User: The target is an Enterococcus protein containing an HNH endonuclease signature motif: MDRRGGWNRGKKTGPRKTENRNSLPIGSETVFRGVIHIKTKRGKWEPKHRWLWEQECGPIPDKHIVVFRDGDKNNVVIENLMLVTRHELAILNKKKMLDVPNQYRETAILTGKIMAKSLERGKEIGL
The starting binder is a nanobody: QVQLQESGGGLVQAGGSLRLSCAASGSISSFARNDWDRQAPGKQRELVATIIYNGDTNYADSVKGRFTISRDNAKNTVYLQMNSLKPEDTAVYYCNASGPRNPYSVERYWGQGTQVTVSS

A model of the two together, with the target as the first chain:
Amino acid sequence: MDRRGGWNRGKKTGPRKTENRNSLPIGSETVFRGVIHIKTKRGKWEPKHRWLWEQECGPIPDKHIVVFRDGDKNNVVIENLMLVTRHELAILNKKKMLDVPNQYRETAILTGKIMAKSLERGKEIGL
Amino acid sequence: QVQLQESGGGLVQAGGSLRLSCAASGSISSFARNDWDRQAPGKQRELVATIIYNGDTNYADSVKGRFTISRDNAKNTVYLQMNSLKPEDTAVYYCNASGPRNPYSVERYWGQGTQVTVSS
Repeated sequence: MDRRGGWNRGKKTGPRKTENRNSLPIGSETVFRGVIHIKTKRGKWEPKHRWLWEQECGPIPDKHIVVFRDGDKNNVVIENLMLVTRHELAILNKKKMLDVPNQYRETAILTGKIMAKSLERGKEIGL
Repeated sequence: QVQLQESGGGLVQAGGSLRLSCAASGSISSFARNDWDRQAPGKQRELVATIIYNGDTNYADSVKGRFTISRDNAKNTVYLQMNSLKPEDTAVYYCNASGPRNPYSVERYWGQGTQVTVSS
């Protein structure tokens, strides 16, 4: 039994129903608005995918978000997590690039990153 | 490329102590997380201890109070102090490290392992 939930590189089974969230031990998991959350200290619950990223990779840089490569919010393992910038996400959403089957989602994300980089270079004169 | 090298394994009597070392070399930036895993014959690999960028540590229940993970960033070396060793601690111990390799993904590196054998 994994008493510390999530610290084992995200290899805990999915969320459980709980009767009283305030009394749960550190490392407990719950689902809130479709996203798995983990109790990281007394009175604090964090989205597990963001917490897992920080455990493995350090602080999330400003203007970045953690997304799921396969689009499955329940598949919270570090191998399924990646960063996108808010700018990249705006491009992905504006062009509806994530309206694809999950098997193509990572490719769409990477394409959006290339497009964001191309647009930024277009604004730089003389490079 | 990054390489991790374990050392400090060996044969020890029950109740004894060992200190494992994991030295990092190659194109090194600071790792965000360092782990020790172990694998006994016929068993699944298990995470034993972890230390993350802010110094926070976690341990498997089976080793808590007996094992201590630490890191010396100046030497790019992570240690596992193992005290009060038991025969059930017999395993190959692997260090591993992770952090951002590029701005959007994680990379993880593994050492080759070092054998720890605890005789009764």
Where does it sit?

Model: It faces a helical stretch of the target around Gln55, Glu56 and Cys57, the loop at Gly58 and Pro59, and a patch including Met82, Leu83, Leu110 and Lys113. Numbering is sequential along each chain, not an antibody scheme. All structures and binding changes here are computed, not measured.

User: What happens to the binder with glutamine in place of Arg33, serine in place of Thr50 and leucine in place of Ile52?

Model: Predicted binding is much weaker, and no reliable pose emerges. Arg33 in CDR1 originally rests against target Gln55 and Glu56, Ile52 in CDR2 lies on Gln55, and Thr50 grazes Trp7. Losing a positive charge near Glu56 may contribute.

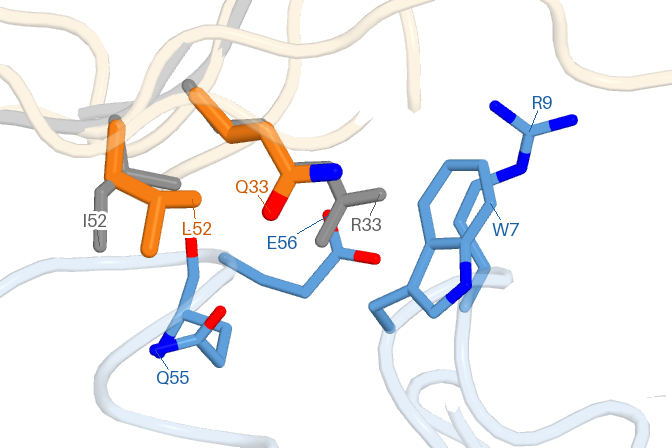
Gln33 and Leu52 overlaid on the earlier pose near target Gln55 and Glu56, with old side chains gray, new ones orange and target residues blue. Here and below, any dashes link polar atoms that lie close in one sampled model; only those that persist from model to model count as bonds in the text.

User: And phenylalanine in place of Tyr59, aspartate in place of Ser98 and tyrosine in place of Gly99?

Model: Predicted affinity falls sharply, leaving the pose uncertain. Ser98 in CDR3 normally hydrogen-bonds to target Glu56, whose negative charge could repel an aspartate. The original Tyr59 and Gly99 only brush the target.

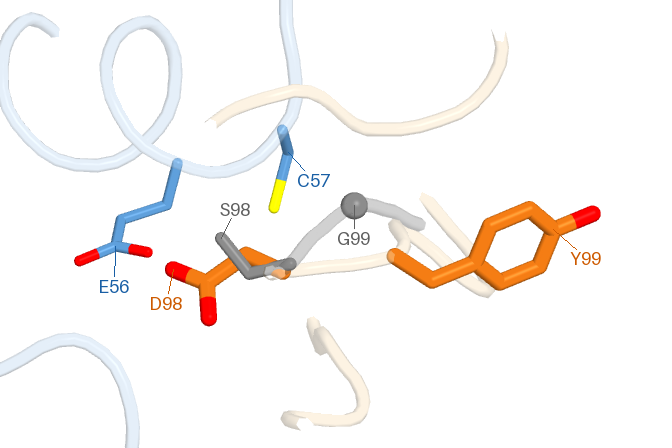
Asp98 and Tyr99 overlaid on the earlier pose, beside target Glu56 and Cys57.

User: What about leucine in place of Asn58 and valine in place of Pro100?

Model: This candidate is computed to be unfavorable. Val100 keeps proline's contact with target Cys57 and adds Trp53, but Leu58 loses asparagine's contact with Trp7. Binder Asp35 and Asp37 also lose their salt bridges to target Arg9.

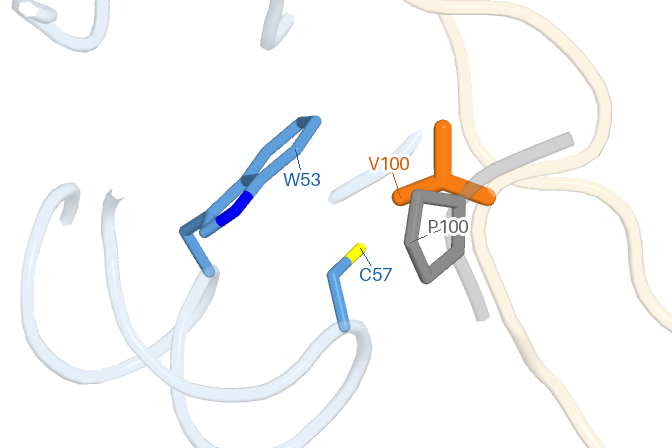
Val100 with target Trp53 and Cys57.

User: Leucine in place of Tyr53, with lysine in place of Tyr104?

Model: Predicted binding is far weaker, with no dependable pose. Tyr53 in CDR2 covers target Gly58 and Pro59, while Tyr104 in CDR3 nestles against Met82, Leu83, Leu110 and Lys113. Lysine probably suits that largely nonpolar patch poorly and may repel Lys113.

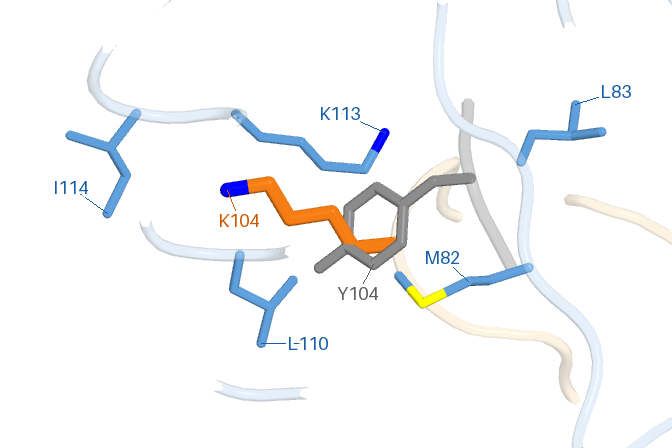
Lys104 overlaid on the earlier pose, near target Met82, Leu83, Leu110 and Lys113.

User: How about arginine in place of Gly99 and glutamate in place of Pro103?

Model: Predicted affinity rises, making this the running best. The contacts don't explain the gain: as before, position 99 only grazes target Glu56 and Cys57, and position 103 grazes Leu83.

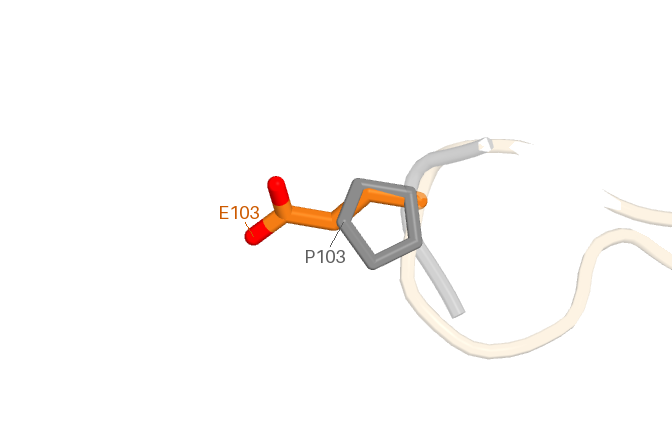
Glu103, with no target residue near enough to be drawn.

User: Building on that, arginine in place of Tyr53, valine in place of Pro100 and phenylalanine in place of Tyr104?

Model: The combination is computed to be highly unfavorable and cannot be placed reliably. It alters side chains resting on target Pro59, Cys57 and the Met82 patch all at once, so the cost of removing Tyr104's hydroxyl stays unknown.

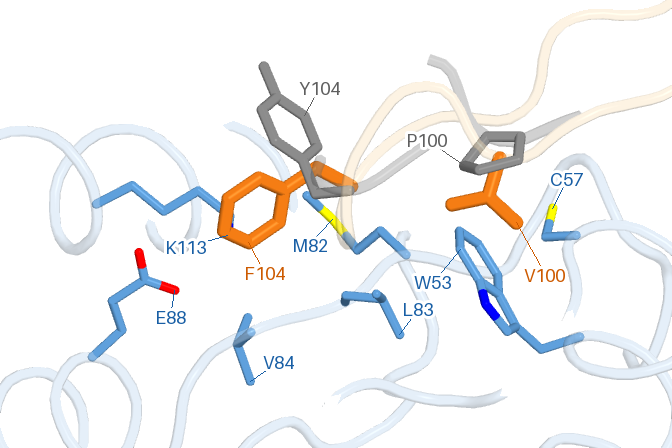
Phe104 and Val100 overlaid on the earlier pose, near target Trp53, Cys57, Met82 and Leu83.

User: Methionine in place of Ala32 and asparagine in place of Ser98?

Model: Predicted binding is essentially unchanged, so the running best stays. The pose shifts, and Met32 in CDR1 reaches target Gly58 as well as Cys57. Asn98 still hydrogen-bonds to Glu56 but loses serine's bond to its backbone.

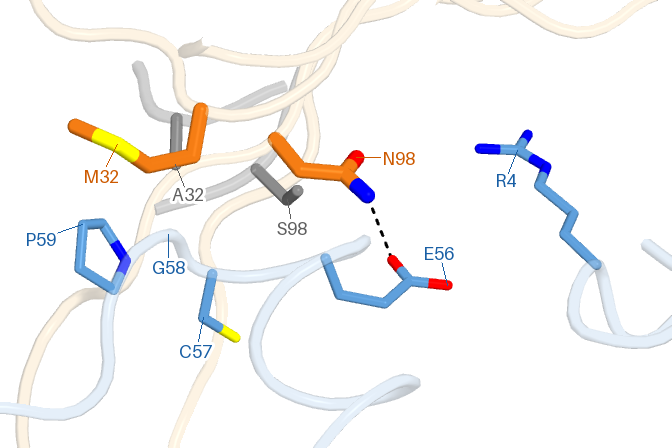
Met32 and Asn98 near target Glu56, Cys57 and Gly58.

User: Leucine in place of Ile52, valine in place of Tyr53 and lysine in place of Arg108?

Model: Predicted affinity falls steeply, and no convincing pose remains. Lysine keeps the charge with which Arg108 pairs with target Glu56, though its geometry differs. The CDR2 mutations may spoil the fit against Gln55, Gly58 and Pro59.

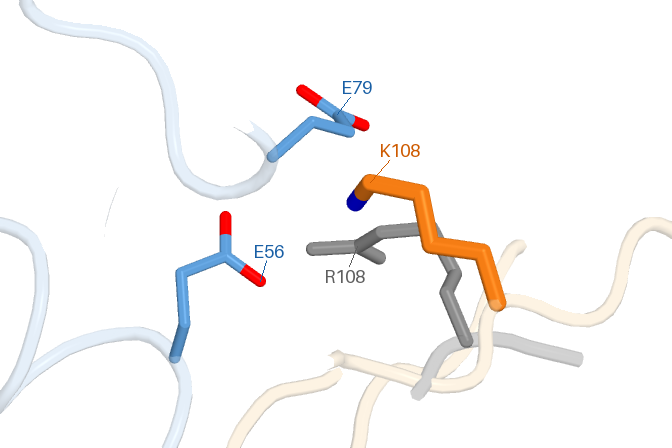
Lys108 with target Glu56 and Glu79.

User: Leucine in place of Tyr53, now with glutamine in place of Asn58?

Model: Predicted binding is again much weaker, with the pose unresolved. Asn58 only skims target Lys41 in the running best, so losing the aromatic ring over Gly58 and Pro59 seems the likelier cause.

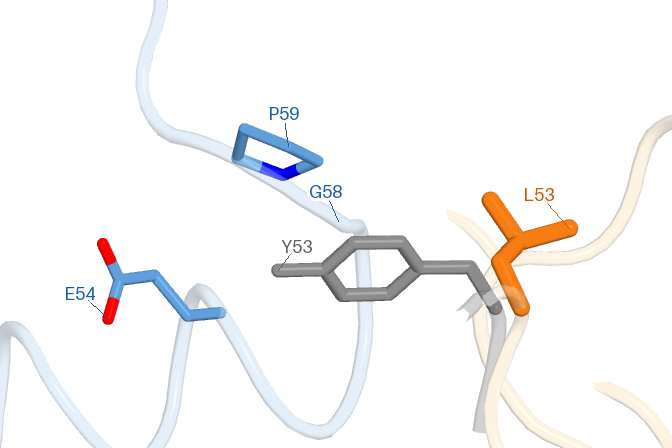
Leu53 overlaid on the earlier pose, near target Glu54, Gly58 and Pro59.

User: Aspartate in place of Tyr53, leucine in place of Pro100 and histidine in place of Arg108?

Model: These are computed to be very unfavorable, giving no trustworthy pose. Aspartate brings negative charge near target Glu54, leucine could loosen the loop on Cys57, and mostly neutral histidine is unlikely to preserve the Glu56 salt bridge.

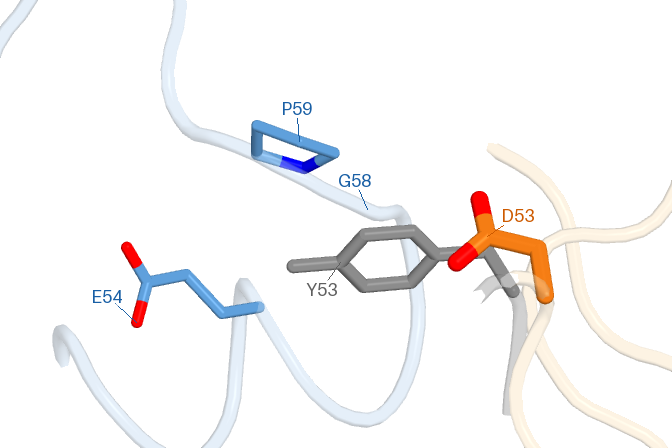
Asp53 overlaid on the earlier pose, near target Glu54, Gly58 and Pro59.

User: Arginine in place of Thr50, glycine in place of Ser105 and proline in place of Val106?

Model: Predicted binding is stronger, and this becomes the running best. Pro106 keeps valine's contacts with target Cys57 and Ile78 and adds Glu56. Gly105 now brushes Cys57 too, and Arg50 just reaches Gln55, though binder Arg33 stops packing against Glu56. Flexible glycine beside rigid proline may help CDR3 fit.

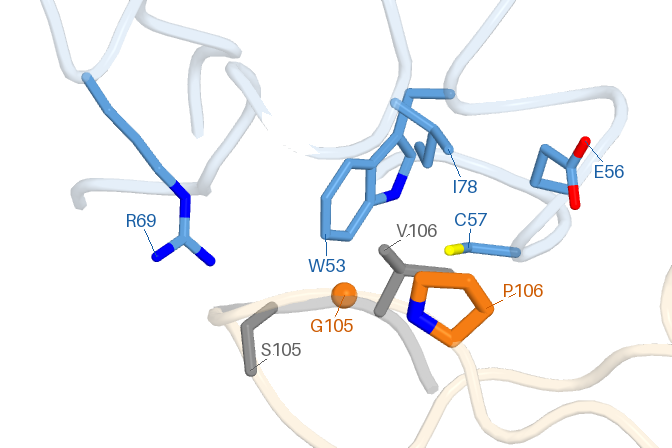
Pro106 and Gly105 near target Glu56, Cys57, Arg69 and Ile78.

User: From there, alanine in place of Arg33 and tyrosine in place of Ser98?

Model: Predicted affinity falls heavily, without a credible pose. Both original residues hold target Glu56, Arg33 by a salt bridge and Ser98 through its backbone. Alanine cannot form that bridge, and tyrosine may be too bulky.

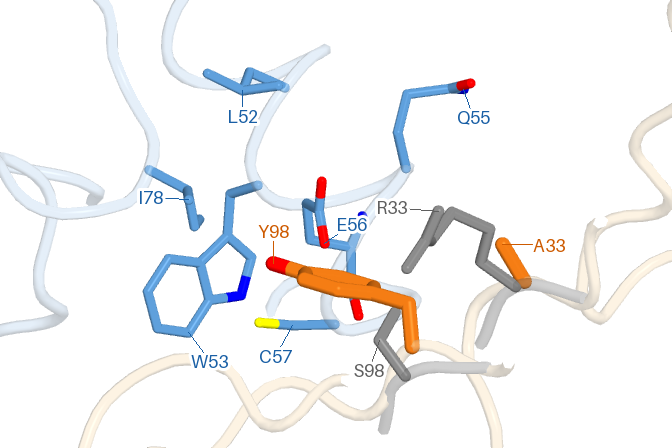
Tyr98 and Ala33 overlaid on the earlier pose, near target Gln55, Glu56 and Cys57.

User: Isoleucine in place of Pro100, tryptophan in place of Glu103 and threonine in place of Gly105?

Model: Predicted binding is weaker. In the running best, Glu103 now hydrogen-bonds to target His64 and the Leu83 backbone and forms a salt bridge with Lys113, despite nearby Glu88. Trp103 merely grazes Leu83 in a shifted pose. The gains, including Ile100 touching target Trp53 and Thr105 bonding to Arg69, apparently don't compensate.

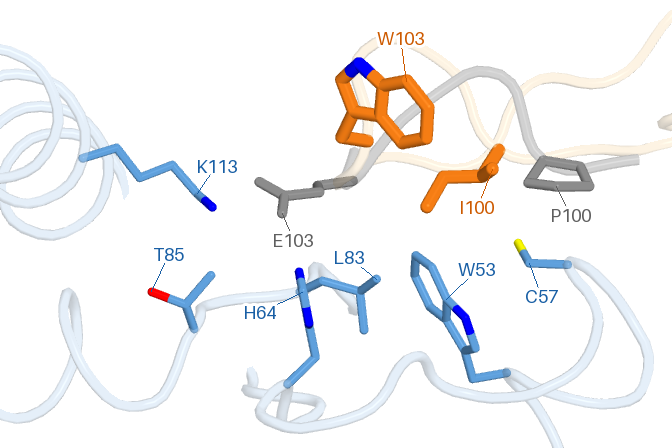
Trp103 and Ile100 near target Trp53, Cys57, His64, Leu83 and Lys113.

User: Glutamine in place of Glu103 and leucine in place of Gly105?

Model: The pair is computed to be unfavorable. Gln103 trades the links to target His64, Leu83 and Lys113 for a backbone hydrogen bond to Arg69. Leu105 meets Glu79, while binder Pro106 loses Glu56. Either the missing charge or the added bulk could be responsible.

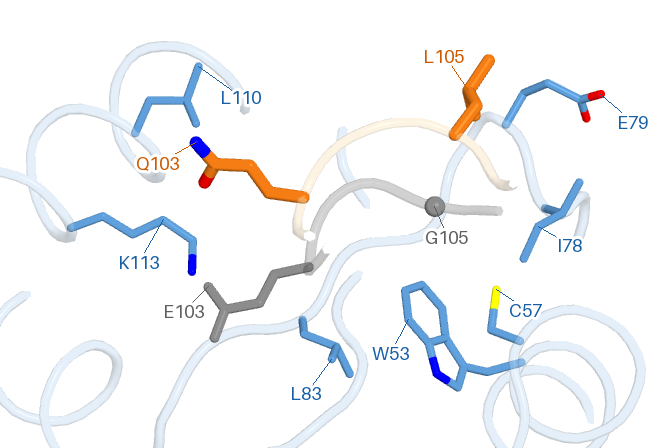
Gln103 and Leu105 near target Glu79, Leu83 and Lys113.

User: Tryptophan in place of Tyr53 and tyrosine in place of Arg108?

Model: Predicted affinity rises, giving a new running best. Binder Trp53 still covers target Gly58 and Pro59 and adds a hydrogen bond to the Glu54 backbone, plausibly through its ring NH. Tyr108 exchanges salt bridges with Glu56 and Glu79 for a hydrogen bond to Glu56. Neither mutation appears alone, so the credit can't be divided.

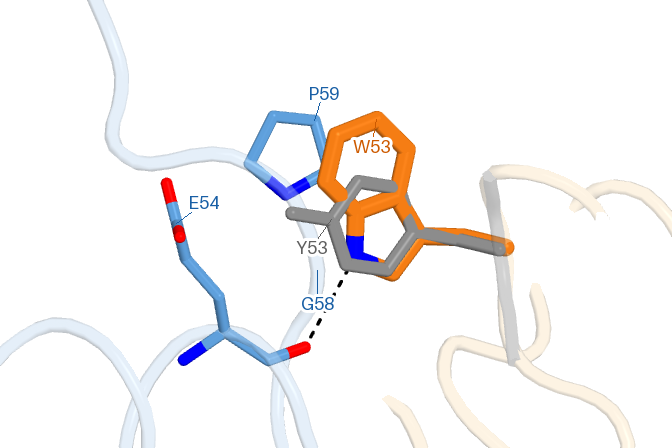
Trp53 near target Glu54, Gly58 and Pro59, with the old binder overlaid on the new pose.

User: Which design is best overall?

Model: That one, carrying Arg50, Trp53, Arg99, Glu103, Gly105, Pro106 and Tyr108: QVQLQESGGGLVQAGGSLRLSCAASGSISSFARNDWDRQAPGKQRELVARIIWNGDTNYADSVKGRFTISRDNAKNTVYLQMNSLKPEDTAVYYCNASRPRNEYGPEYYWGQGTQVTVSS
Its predicted binding is far stronger than the starting design's, with moderate confidence in the interface.

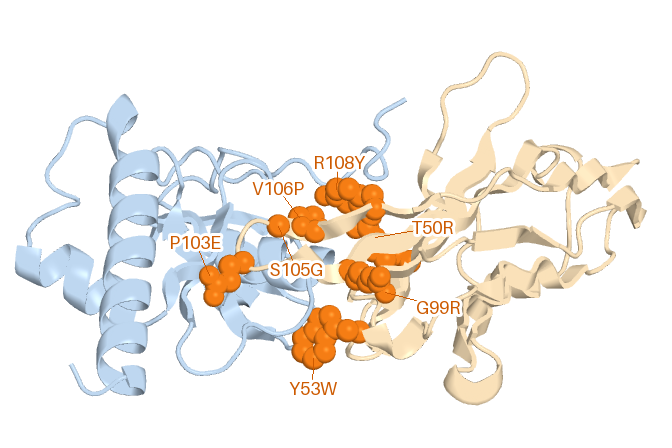
The whole final complex, target pale blue and binder pale orange, with changed side chains as orange spheres.

User: What does this target want from a binder?

Model: The predictions favor surrounding target Glu56 with polar partners: positive Arg33, small Ser98 and a hydrogen-bond donor such as Tyr108. They favor an aromatic at binder position 53 over target Gly58 and Pro59, Pro100 and Pro106 against Cys57, and glycine at 105. Acidic Glu103 suits target His64 and Lys113, while Tyr104 covers Met82 and Leu110.

They disfavor candidates with aliphatic or charged residues at 53, aspartate or tyrosine at 98, or replacements for Arg33, Ile52, Pro100, Glu103 or Tyr104. Because every mutation comes with others, these single-position preferences remain inferences.